Redesigning a minibinder against a Streptomyces L,D-transpeptidase

The target is an L,D-transpeptidase family protein from an unclassified Streptomyces, possibly just one domain of it.

Target sequence: MAEPPVGGPDTAGRLPGVGERLYAGIPADTGQAVVVYGDAEDSPDSEVVFYEREGSVWYEAGRWWGHNGRAGWTTDHHEGDLRTPVGVFTLTDAGGVLDYPRSGLPYDHNTVSYRVPKGWGEKHRNDFDHVIAIDYNRIPGTPPSDPTRPEGQKKGGGIWMHVDHGDGTSGCVTLPEDGLDYLLYTLEPERRPVVVMGDRENLES

Starting minibinder: DDRERRIIRRAERFLERLYYRLSDFQQRVIQRNRRRGNNRRDRREIRALSDIMIAIARLLFFLADLDDGDYDFLDR

Modelled complex:
């Protein structure tokens, strides 16, 4: 999609479709935001829109279709619930099976840690060519594959943005490879990028 | 060979149990580190446990390939 979600910048200084509750979680000096608009609380379908901030105004810079957890969304994520956590999370680290020397984020190239299991099937072959870690229940500044879970293993983790495979995930967020490539090239640590994600009702609340 | 597959699956189950035991222990160190205001020894233990868990996860991925990818480990 080539058009902004609301037809242009929002002079009120907020992200389209993001209400005060989640917007308040965005650091004041954040200049880059990825918003994942889940269609509904129980839907695996989402739209990923990238915004950059100039002054007090957010401008759409990219937009892609994608998927989230196959059971939908939750404000209380647990391991195995097949849902994507609702919230605002920093984006600090990337990695993958394939190298990406131009990555703006610190990048962990590792052919073992990001390998897709053979039993998942052909449509998943490229899932982890590149990933961006979403800072849910992990230590920012570590590789996406780091297993440390500050809030415990039962709260899950390993929630990544990765290459789309055509259907819902176990909890990750997907977008097409060209969208992920764009984000890897464009996200800058000094702009304190975040993801704001949830179903549309949770986002608007 | 059914015997080889049974041995591989037993190893997978053992390593998975070890991984989660280490994760439970690491959580206790994380909570102790919080109580002690970011203690250097606790940080080193957290890091060491994560390194061991990474090594176990890599072994599990290797074993999963021998088991034709039937074994699904880690929430991804």
């Amino acid at each position: 999609m080539a058009e902004p979600p609301v037809g242009g910048p929002d002079t009120a200084g907020r992200l389209p479709g993001v209400g005060e509750r989640l917007y308040a979680g965005i650091p004041a000096d954040t200049g880059q935001a990825v918003v994942v608009y889940g269609d509904a609380e129980d839907s695996p379908d989402s739209e990923v829109v990238f915004y950059e901030r100039e002054g007090s105004v957010w401008y759409e810079a990219g937009r892609w279709w994608g998927h989230n957890g196959r059971a939908g969304w939750t404000t209380d994520h647990h391991e195995g619930d097949l849902r994507t956590p609702v919230g605002v999370f920093t984006l600090t680290d990337a990695g993958g099976v394939l190298d990406y020397p131009r990555s703006g984020l610190p990048y962990d190239h590792n052919t073992v840690s990001y390998r897709v299991p053979k039993g998942w099937g052909e449509k998943h072959r490229n899932d982890f060519d590149h990933v961006i870690a979403i800072d849910y229940n992990r230590i920012p500044g570590t590789p996406p594959s780091d297993p440390t879970r500050p809030e415990g293993q039962k709260k899950g983790g390993g929630i990544w943005m990765h290459v789309d495979h055509g259907d819902g995930t176990s909890g990750c967020v997907t977008l097409p490879e060209d969208g992920l490539d764009y984000l890897l090239y464009t996200l800058e640590p000094e702009r304190r990028p975040v993801v704001v994600m949830g179903d549309r009702e949770n986002l608007e609340s | 060979d059914d015997r080889e597959r049974r041995i591989i699956r037993r190893a997978e189950r053992f390593l998975e149990r070890l991984y989660y035991r280490l994760s439970d222990f690491q959580q206790r160190v994380i909570q102790r580190n919080r109580r002690r205001g970011n203690n250097r020894r606790d940080r080193r233990e957290i890091r060491a446990l994560s390194d061991i868990m990474i090594a176990i996860a890599r072994l599990l991925f290797f074993l999963a390939d021998l088991d034709d990818g039937d074994y699904d480990f880690l929430d991804r």

Every structure and outcome here is a computed prediction, with no binding measurements behind it.

The first mutant is R76Y, at the binder's C-terminus. Arg76 lies against target Phe128 and Trp160 and hydrogen bonds to the backbone of target Ser113, while its own backbone bonds to target Ser170. Predicted affinity decreases, so the starting design remains the current lead. The mutant has no reliable docked position to inspect. Tyrosine may be unable to reproduce arginine's reach and bonding with the tail arranged this way.

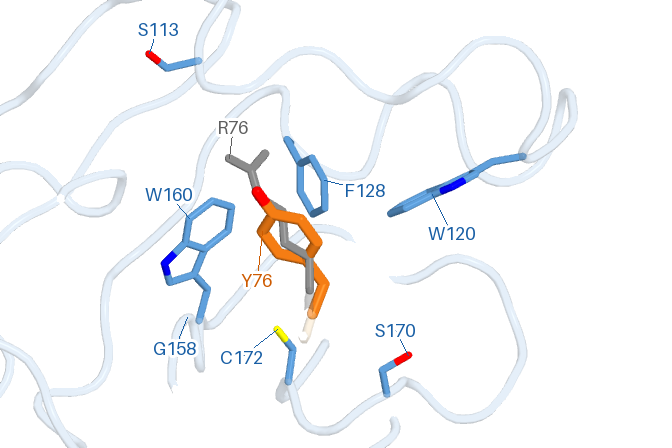
R76Y near target Ser113, Phe128, Trp160 and Ser170, with the old side chain in gray, the new one in orange and target residues in blue. In every panel, a dashed line is a polar contact in that particular model; the text follows the consensus of the predictions, so the two can differ.

Y20F/Q27M/D75E combines two replacements in the binder's first helix with one in its tail. Tyr20 hydrogen bonds to target Glu79 and rests against target Gln153, Gln27 bonds to the backbone of target Pro150 and Gly152, and Asp75 only grazes the target. The modelled interface deteriorates sharply, leaving the placement uncertain. Phenylalanine lacks the hydroxyl and methionine the amide that made those bonds, a plausible cause, though the three replacements cannot be judged separately.

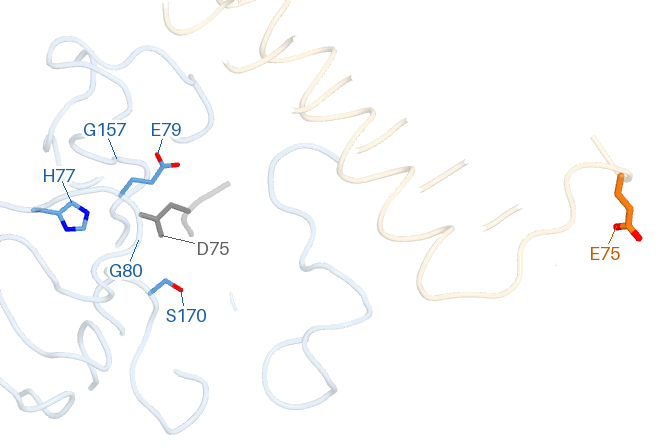
D75E, overlaid on the earlier pose, near target His77, Glu79, Gly157 and Ser170.

I54L alters a residue in the second helix that sits against target Pro147. The modelled interface improves, and this mutant becomes the current lead. Leu54 keeps the proline contact and also reaches target Ser145. Leucine branches farther from the backbone than isoleucine does, which probably fits this surface better, and it is generally more comfortable in a helix.

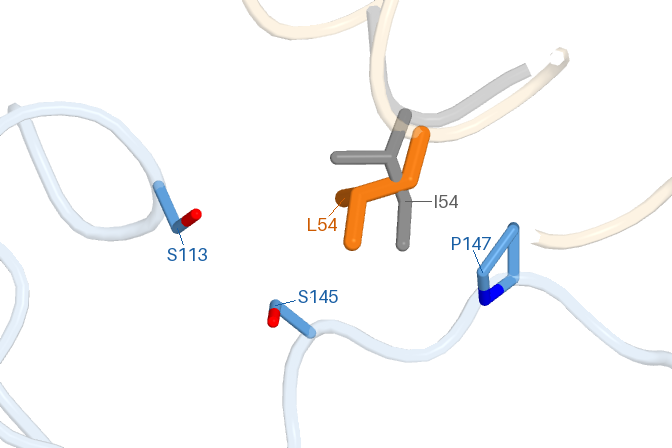
I54L beside target Ser113, Ser145 and Pro147.

In Y20W/S23V/I30Y, all three replacements fall in the first helix. Tyr20 holds its bond to target Glu79, Ser23 brushes target Gln153, and Ile30 lightly meets target Arg149 and Pro150. Predicted affinity decreases steeply, and no dependable pose emerges. Every new side chain is larger than the old one, so crowding may add to the loss of the Tyr20 hydroxyl.

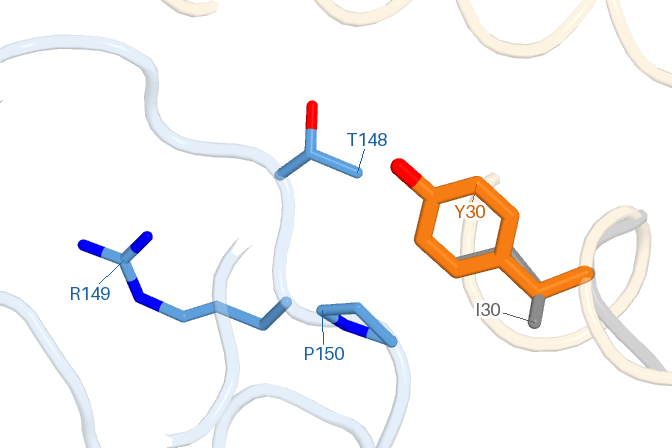
I30Y, overlaid on the earlier pose, near target Thr148, Arg149 and Pro150.

R47V replaces an arginine in the second helix that forms a salt bridge with target Asp146. The result is a large decrease in predicted affinity, with no trustworthy placement. Valine is short and uncharged, so losing the salt bridge is a likely explanation.

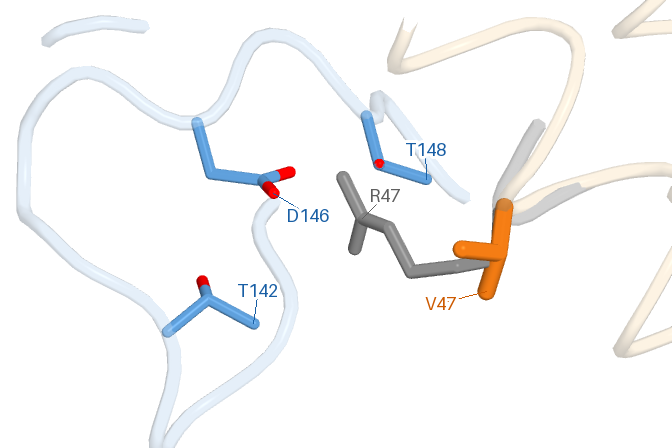
R47V, overlaid on the earlier pose, near target Thr142, Asp146 and Thr148.

R47Y puts a larger, hydrogen-bonding side chain in place of the same partner of target Asp146. The modelled interface again deteriorates severely, and the pose is unresolved. Since small and large neutral residues both fare poorly, arginine's positive charge probably matters more than its bulk in this lead.

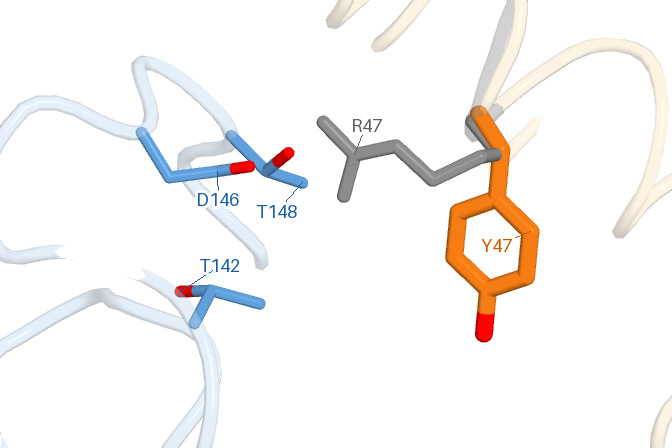
R47Y, overlaid on the earlier pose, near target Thr142, Asp146 and Thr148.

I30L/D65A/R76H spans both helices and the tail. Ile30 skims target Arg149 and Pro150, and Asp65 pairs with target Arg115 and leans on target Lys118. In the current lead, Arg76 lies against target Trp120 and Phe128, with its backbone bonded to target Ser170. Predicted affinity decreases greatly, and the binder cannot be placed with confidence. Removing the acid beside Arg115 and shortening the terminal side chain could each contribute.

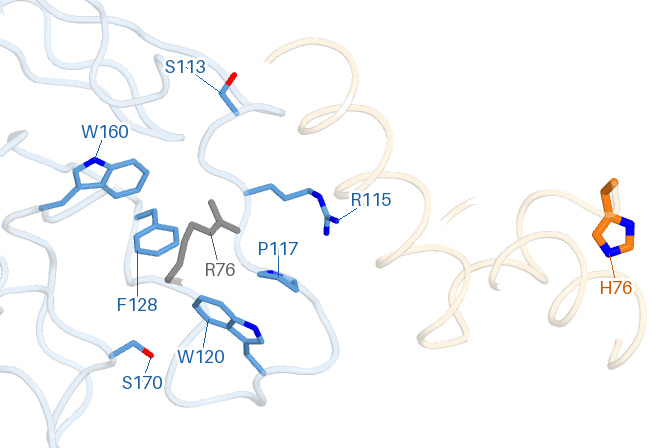
R76H, overlaid on the earlier pose, near target Ser113, Trp120, Phe128 and Ser170.

R58N shortens a second-helix residue that touches target Val112 and hydrogen bonds to target Ser113. Predicted affinity increases, and the replacement joins the current lead. Asn58 preserves both interactions, while binder Asp75 gains a hydrogen bond to target His77. A compact amide may do the same job with less flexibility to give up, and it removes a positive charge from the neighborhood of target Arg115.

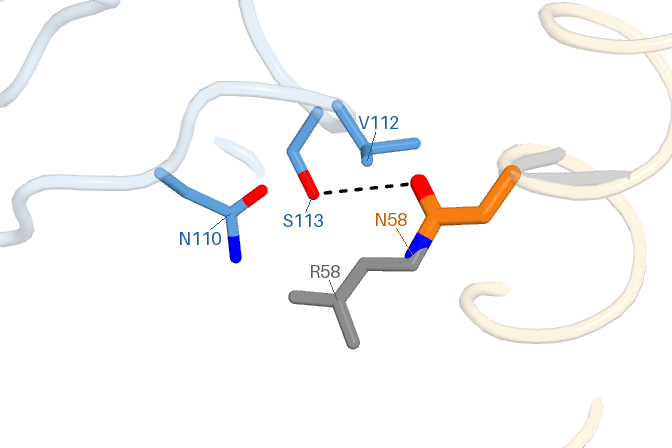
R58N beside target Asn110, Val112 and Ser113.

F61V/F62D/R76Y changes two adjacent phenylalanines in the second helix along with the terminal residue. Phe61 just reaches target Ser113 and Arg115, and Phe62 has no consistent partner. Arg76 contacts target Ser113, Phe128, Trp160 and Ser170. The modelled interface improves, and all three replacements are carried forward.

Val61 settles against target Arg115 and Pro117. Asp62 forms a salt bridge with that arginine as binder Asp65 gives up its own, and Asn58 gains a backbone hydrogen bond to it. Tyr76 finds no stable contact, and the bond from Asp75 to target His77 disappears. Because R76Y alone was unfavorable earlier, the gain probably comes from the new arrangement around Arg115, although neither helix replacement is tested alone.

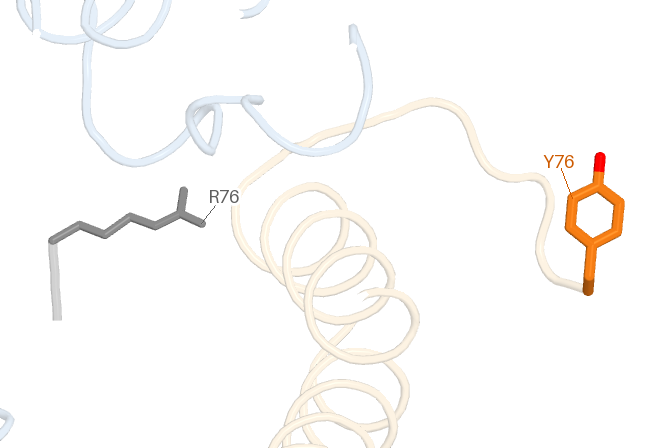
R76Y, with the old binder overlaid on the new pose and no target residue near enough to draw.

R34Q/S50F/D68S involves three polar binder residues. Arg34 forms a salt bridge with target Glu151 and bonds to the backbone of target Pro150. Ser50 touches target Pro147 and bonds to target Thr148, and Asp68, just past the second helix, bonds to the backbone of target Gly119. A severe deterioration of the modelled interface follows, with no reliable pose. Glutamine cannot supply the charge, and phenylalanine may be too big for the serine's place.

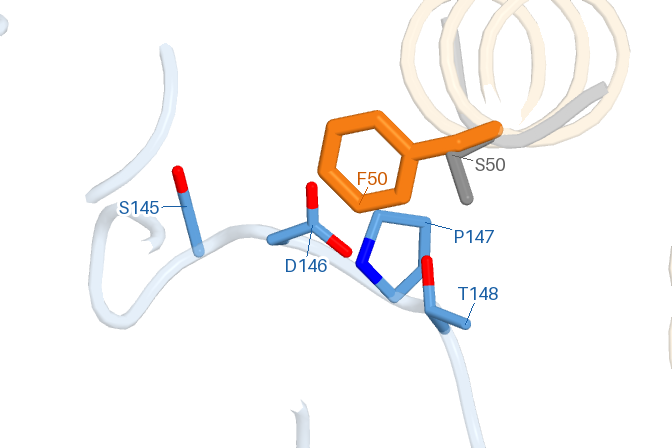
S50F, overlaid on the earlier pose, near target Ser145, Asp146, Pro147 and Thr148.

R34H/M53L/D65N again replaces the partner of target Glu151 and Pro150. It also changes Met53, which rests on target Pro147, and Asp65, which now touches target Lys118 and bonds to its backbone. Predicted affinity decreases markedly. Leu53 and Asn65 keep their predecessors' contacts, but His34 has no lasting ones, the binder shifts, and Ser50 comes away from Pro147. The shorter, mostly neutral histidine is the likeliest culprit.

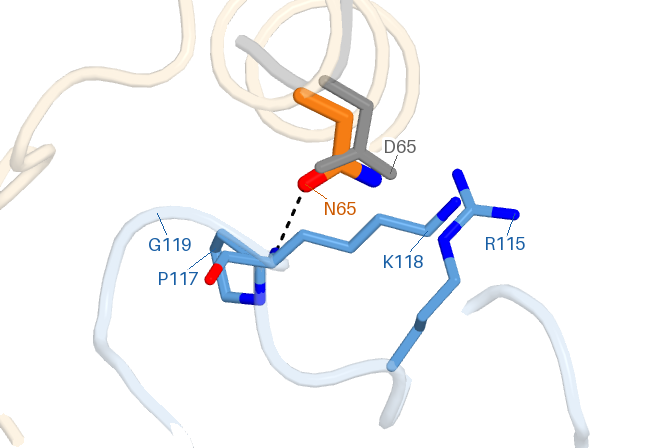
D65N beside target Arg115, Pro117, Lys118 and Gly119.

Y20W/R34E/R47K revisits Tyr20, which contacts target Glu79 and Gln153, and Arg34, which holds target Pro150 and Glu151. Arg47 no longer has a steady partner in the current lead. The modelled interface deteriorates. Trp20 retains Gln153 but loses Glu79, while neither Glu34 nor Lys47 engages the target consistently. The lost bonds probably explain the decline, and Glu34 would also bring a like charge toward Glu151.

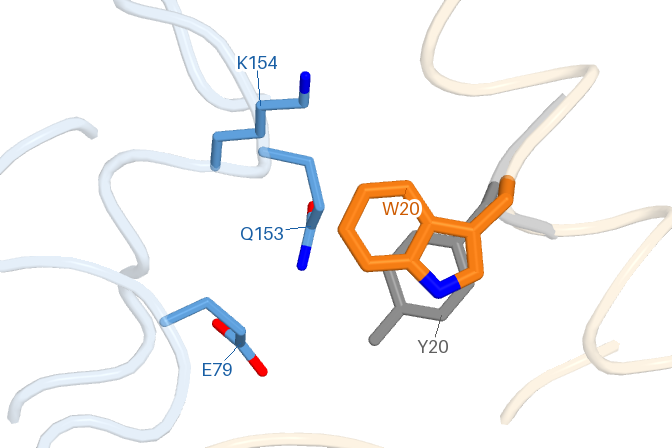
Y20W beside target Glu79, Gln153 and Lys154.

Y71A trims a tail residue that makes no regular contact with the target. Predicted affinity is essentially unchanged, and the current lead stays as it is. Ala71 does nestle against target Pro117, so the ring seems dispensable, but that small contact brings no clear benefit by itself.

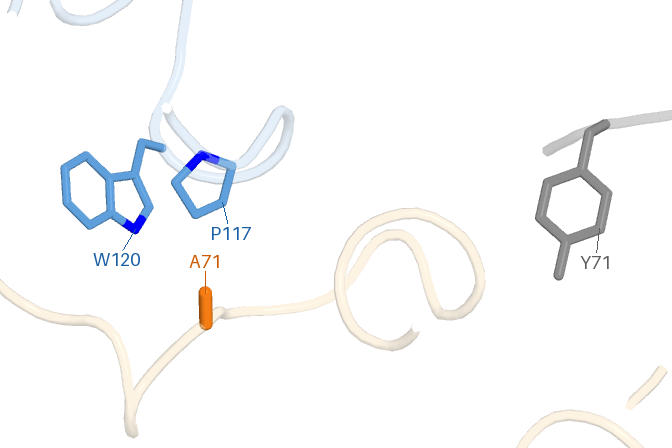
Y71A near target Pro117 and Trp120, with the old binder overlaid on the new pose.

A57L/Y71A/D75N combines the same trim with replacements in the second helix and the tail. None of the three old residues touches the target consistently. Predicted affinity increases, making this the current lead.

Leu57 only brushes target Pro147, and binder Ser50 loses its contact with that proline. More happens in the tail, where Ala71 meets target Pro117 and Asn75 hydrogen bonds to the backbone of target Gly157. Binder Leu74 now lies against target Pro117 and Trp120, and the backbone of binder Asp70 bonds to that tryptophan. Unlike aspartate, asparagine can donate a side-chain hydrogen bond, which may help seat the tail. Y71A alone made no difference, so one or both of its companions appear necessary.

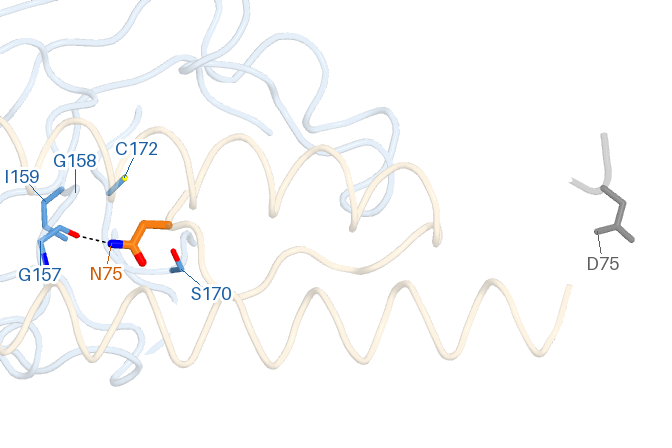
D75N near target Gly157, Gly158, Ser170 and Cys172, with the old binder overlaid on the new pose.

Q26H/M53T/D70F changes Gln26 in the first helix, which leans on target Thr148, Met53 over target Pro147, and Asp70, whose backbone bonds to target Trp120. The modelled interface deteriorates substantially. His26 and Thr53 keep their contacts, but Phe70 loses the tryptophan. Binder Asn58 and Val61 let go of target Arg115, and Ser50 loses its bond to target Thr148. New contacts from binder Tyr19 to target Gln153 and binder Gln31 to target Pro150 do not compensate. The second helix and tail seem to loosen, though the contacts do not reveal which replacement is responsible.

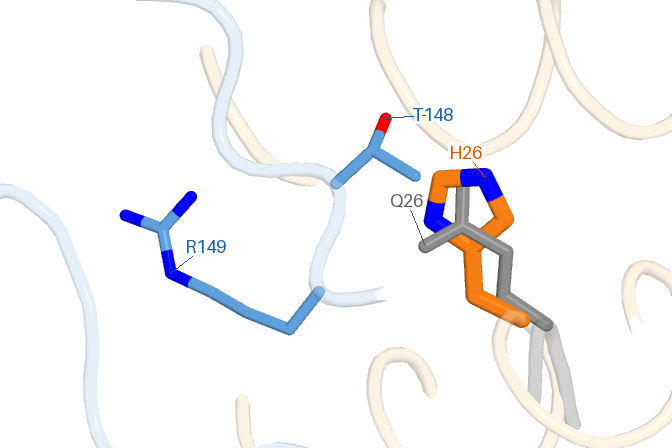
Q26H beside target Thr148 and Arg149.

L54F/L74F/Y76W enlarges three side chains. Leu54 covers target Ser145 and Pro147, and Leu74 lies on target Pro117 and Trp120. Tyr76 is extensively engaged in the current lead, bonding to target Arg70 and touching target Trp120, His124 and His165, while its backbone bonds along target Thr169 to Cys172. Predicted affinity decreases by a wide margin.

Phe54 keeps Pro147 and trades Ser145 for target Ser113, but Phe74 and Trp76 make no stable contacts, and binder Asp70 loses Trp120. Binder Arg47 and Ser50 recover old partners, while binder Ser23 and Gln26 lose theirs. The larger rings probably do not fit where the tail was seated.

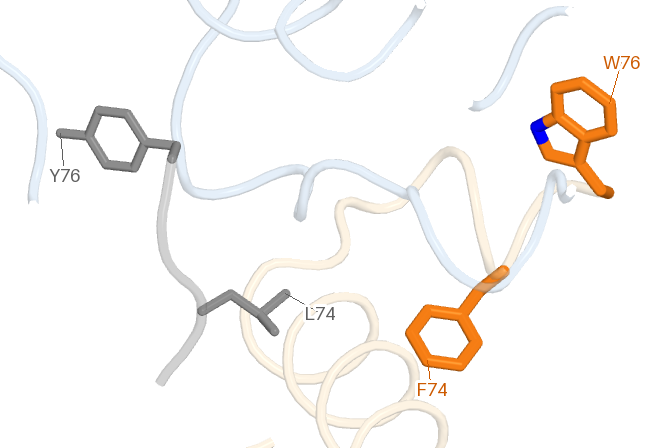
Y76W and L74F, with the old binder overlaid on the new pose and no target residue near enough to draw.

The best design overall carries I54L/A57L/R58N/F61V/F62D/Y71A/D75N/R76Y. Its modelled interface is confidently predicted and greatly improved over the start.

Final minibinder: DDRERRIIRRAERFLERLYYRLSDFQQRVIQRNRRRGNNRRDRREIRALSDIMLAILNLLVDLADLDDGDADFLNY

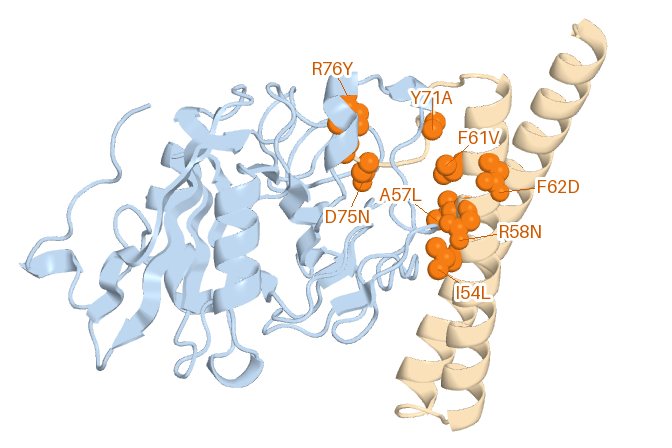
The whole final complex, with the target in pale blue, the binder in pale orange and side chains that differ from the start as orange spheres.

For this target, the predictions favor keeping the first helix's polar contacts: Tyr20 for target Glu79, Gln27 for the backbone at target Pro150, and Arg34 for target Glu151. Every mutant that replaced one of them lost predicted affinity, though always alongside other replacements. In the second helix, they favor a small polar Ser50 by target Thr148, with Met53 and Leu54 over target Pro147. Neutral replacements for Arg47 are best avoided, even though its salt bridge does not persist in the final model.

Around target Val112 to Lys118, the predictions favor compact side chains and a well-placed acid: Asn58, Val61, Asp62 opposite target Arg115, and Asp65 at target Lys118. In the tail, they favor Ala71 and Leu74 against target Pro117, Asn75 at target Gly157, and Tyr76 by target Arg70 and Ser170, a residue that engages only once the rest of the tail is seated. They generally disfavor giving up established polar contacts or forcing larger aromatic rings into places that are already filled.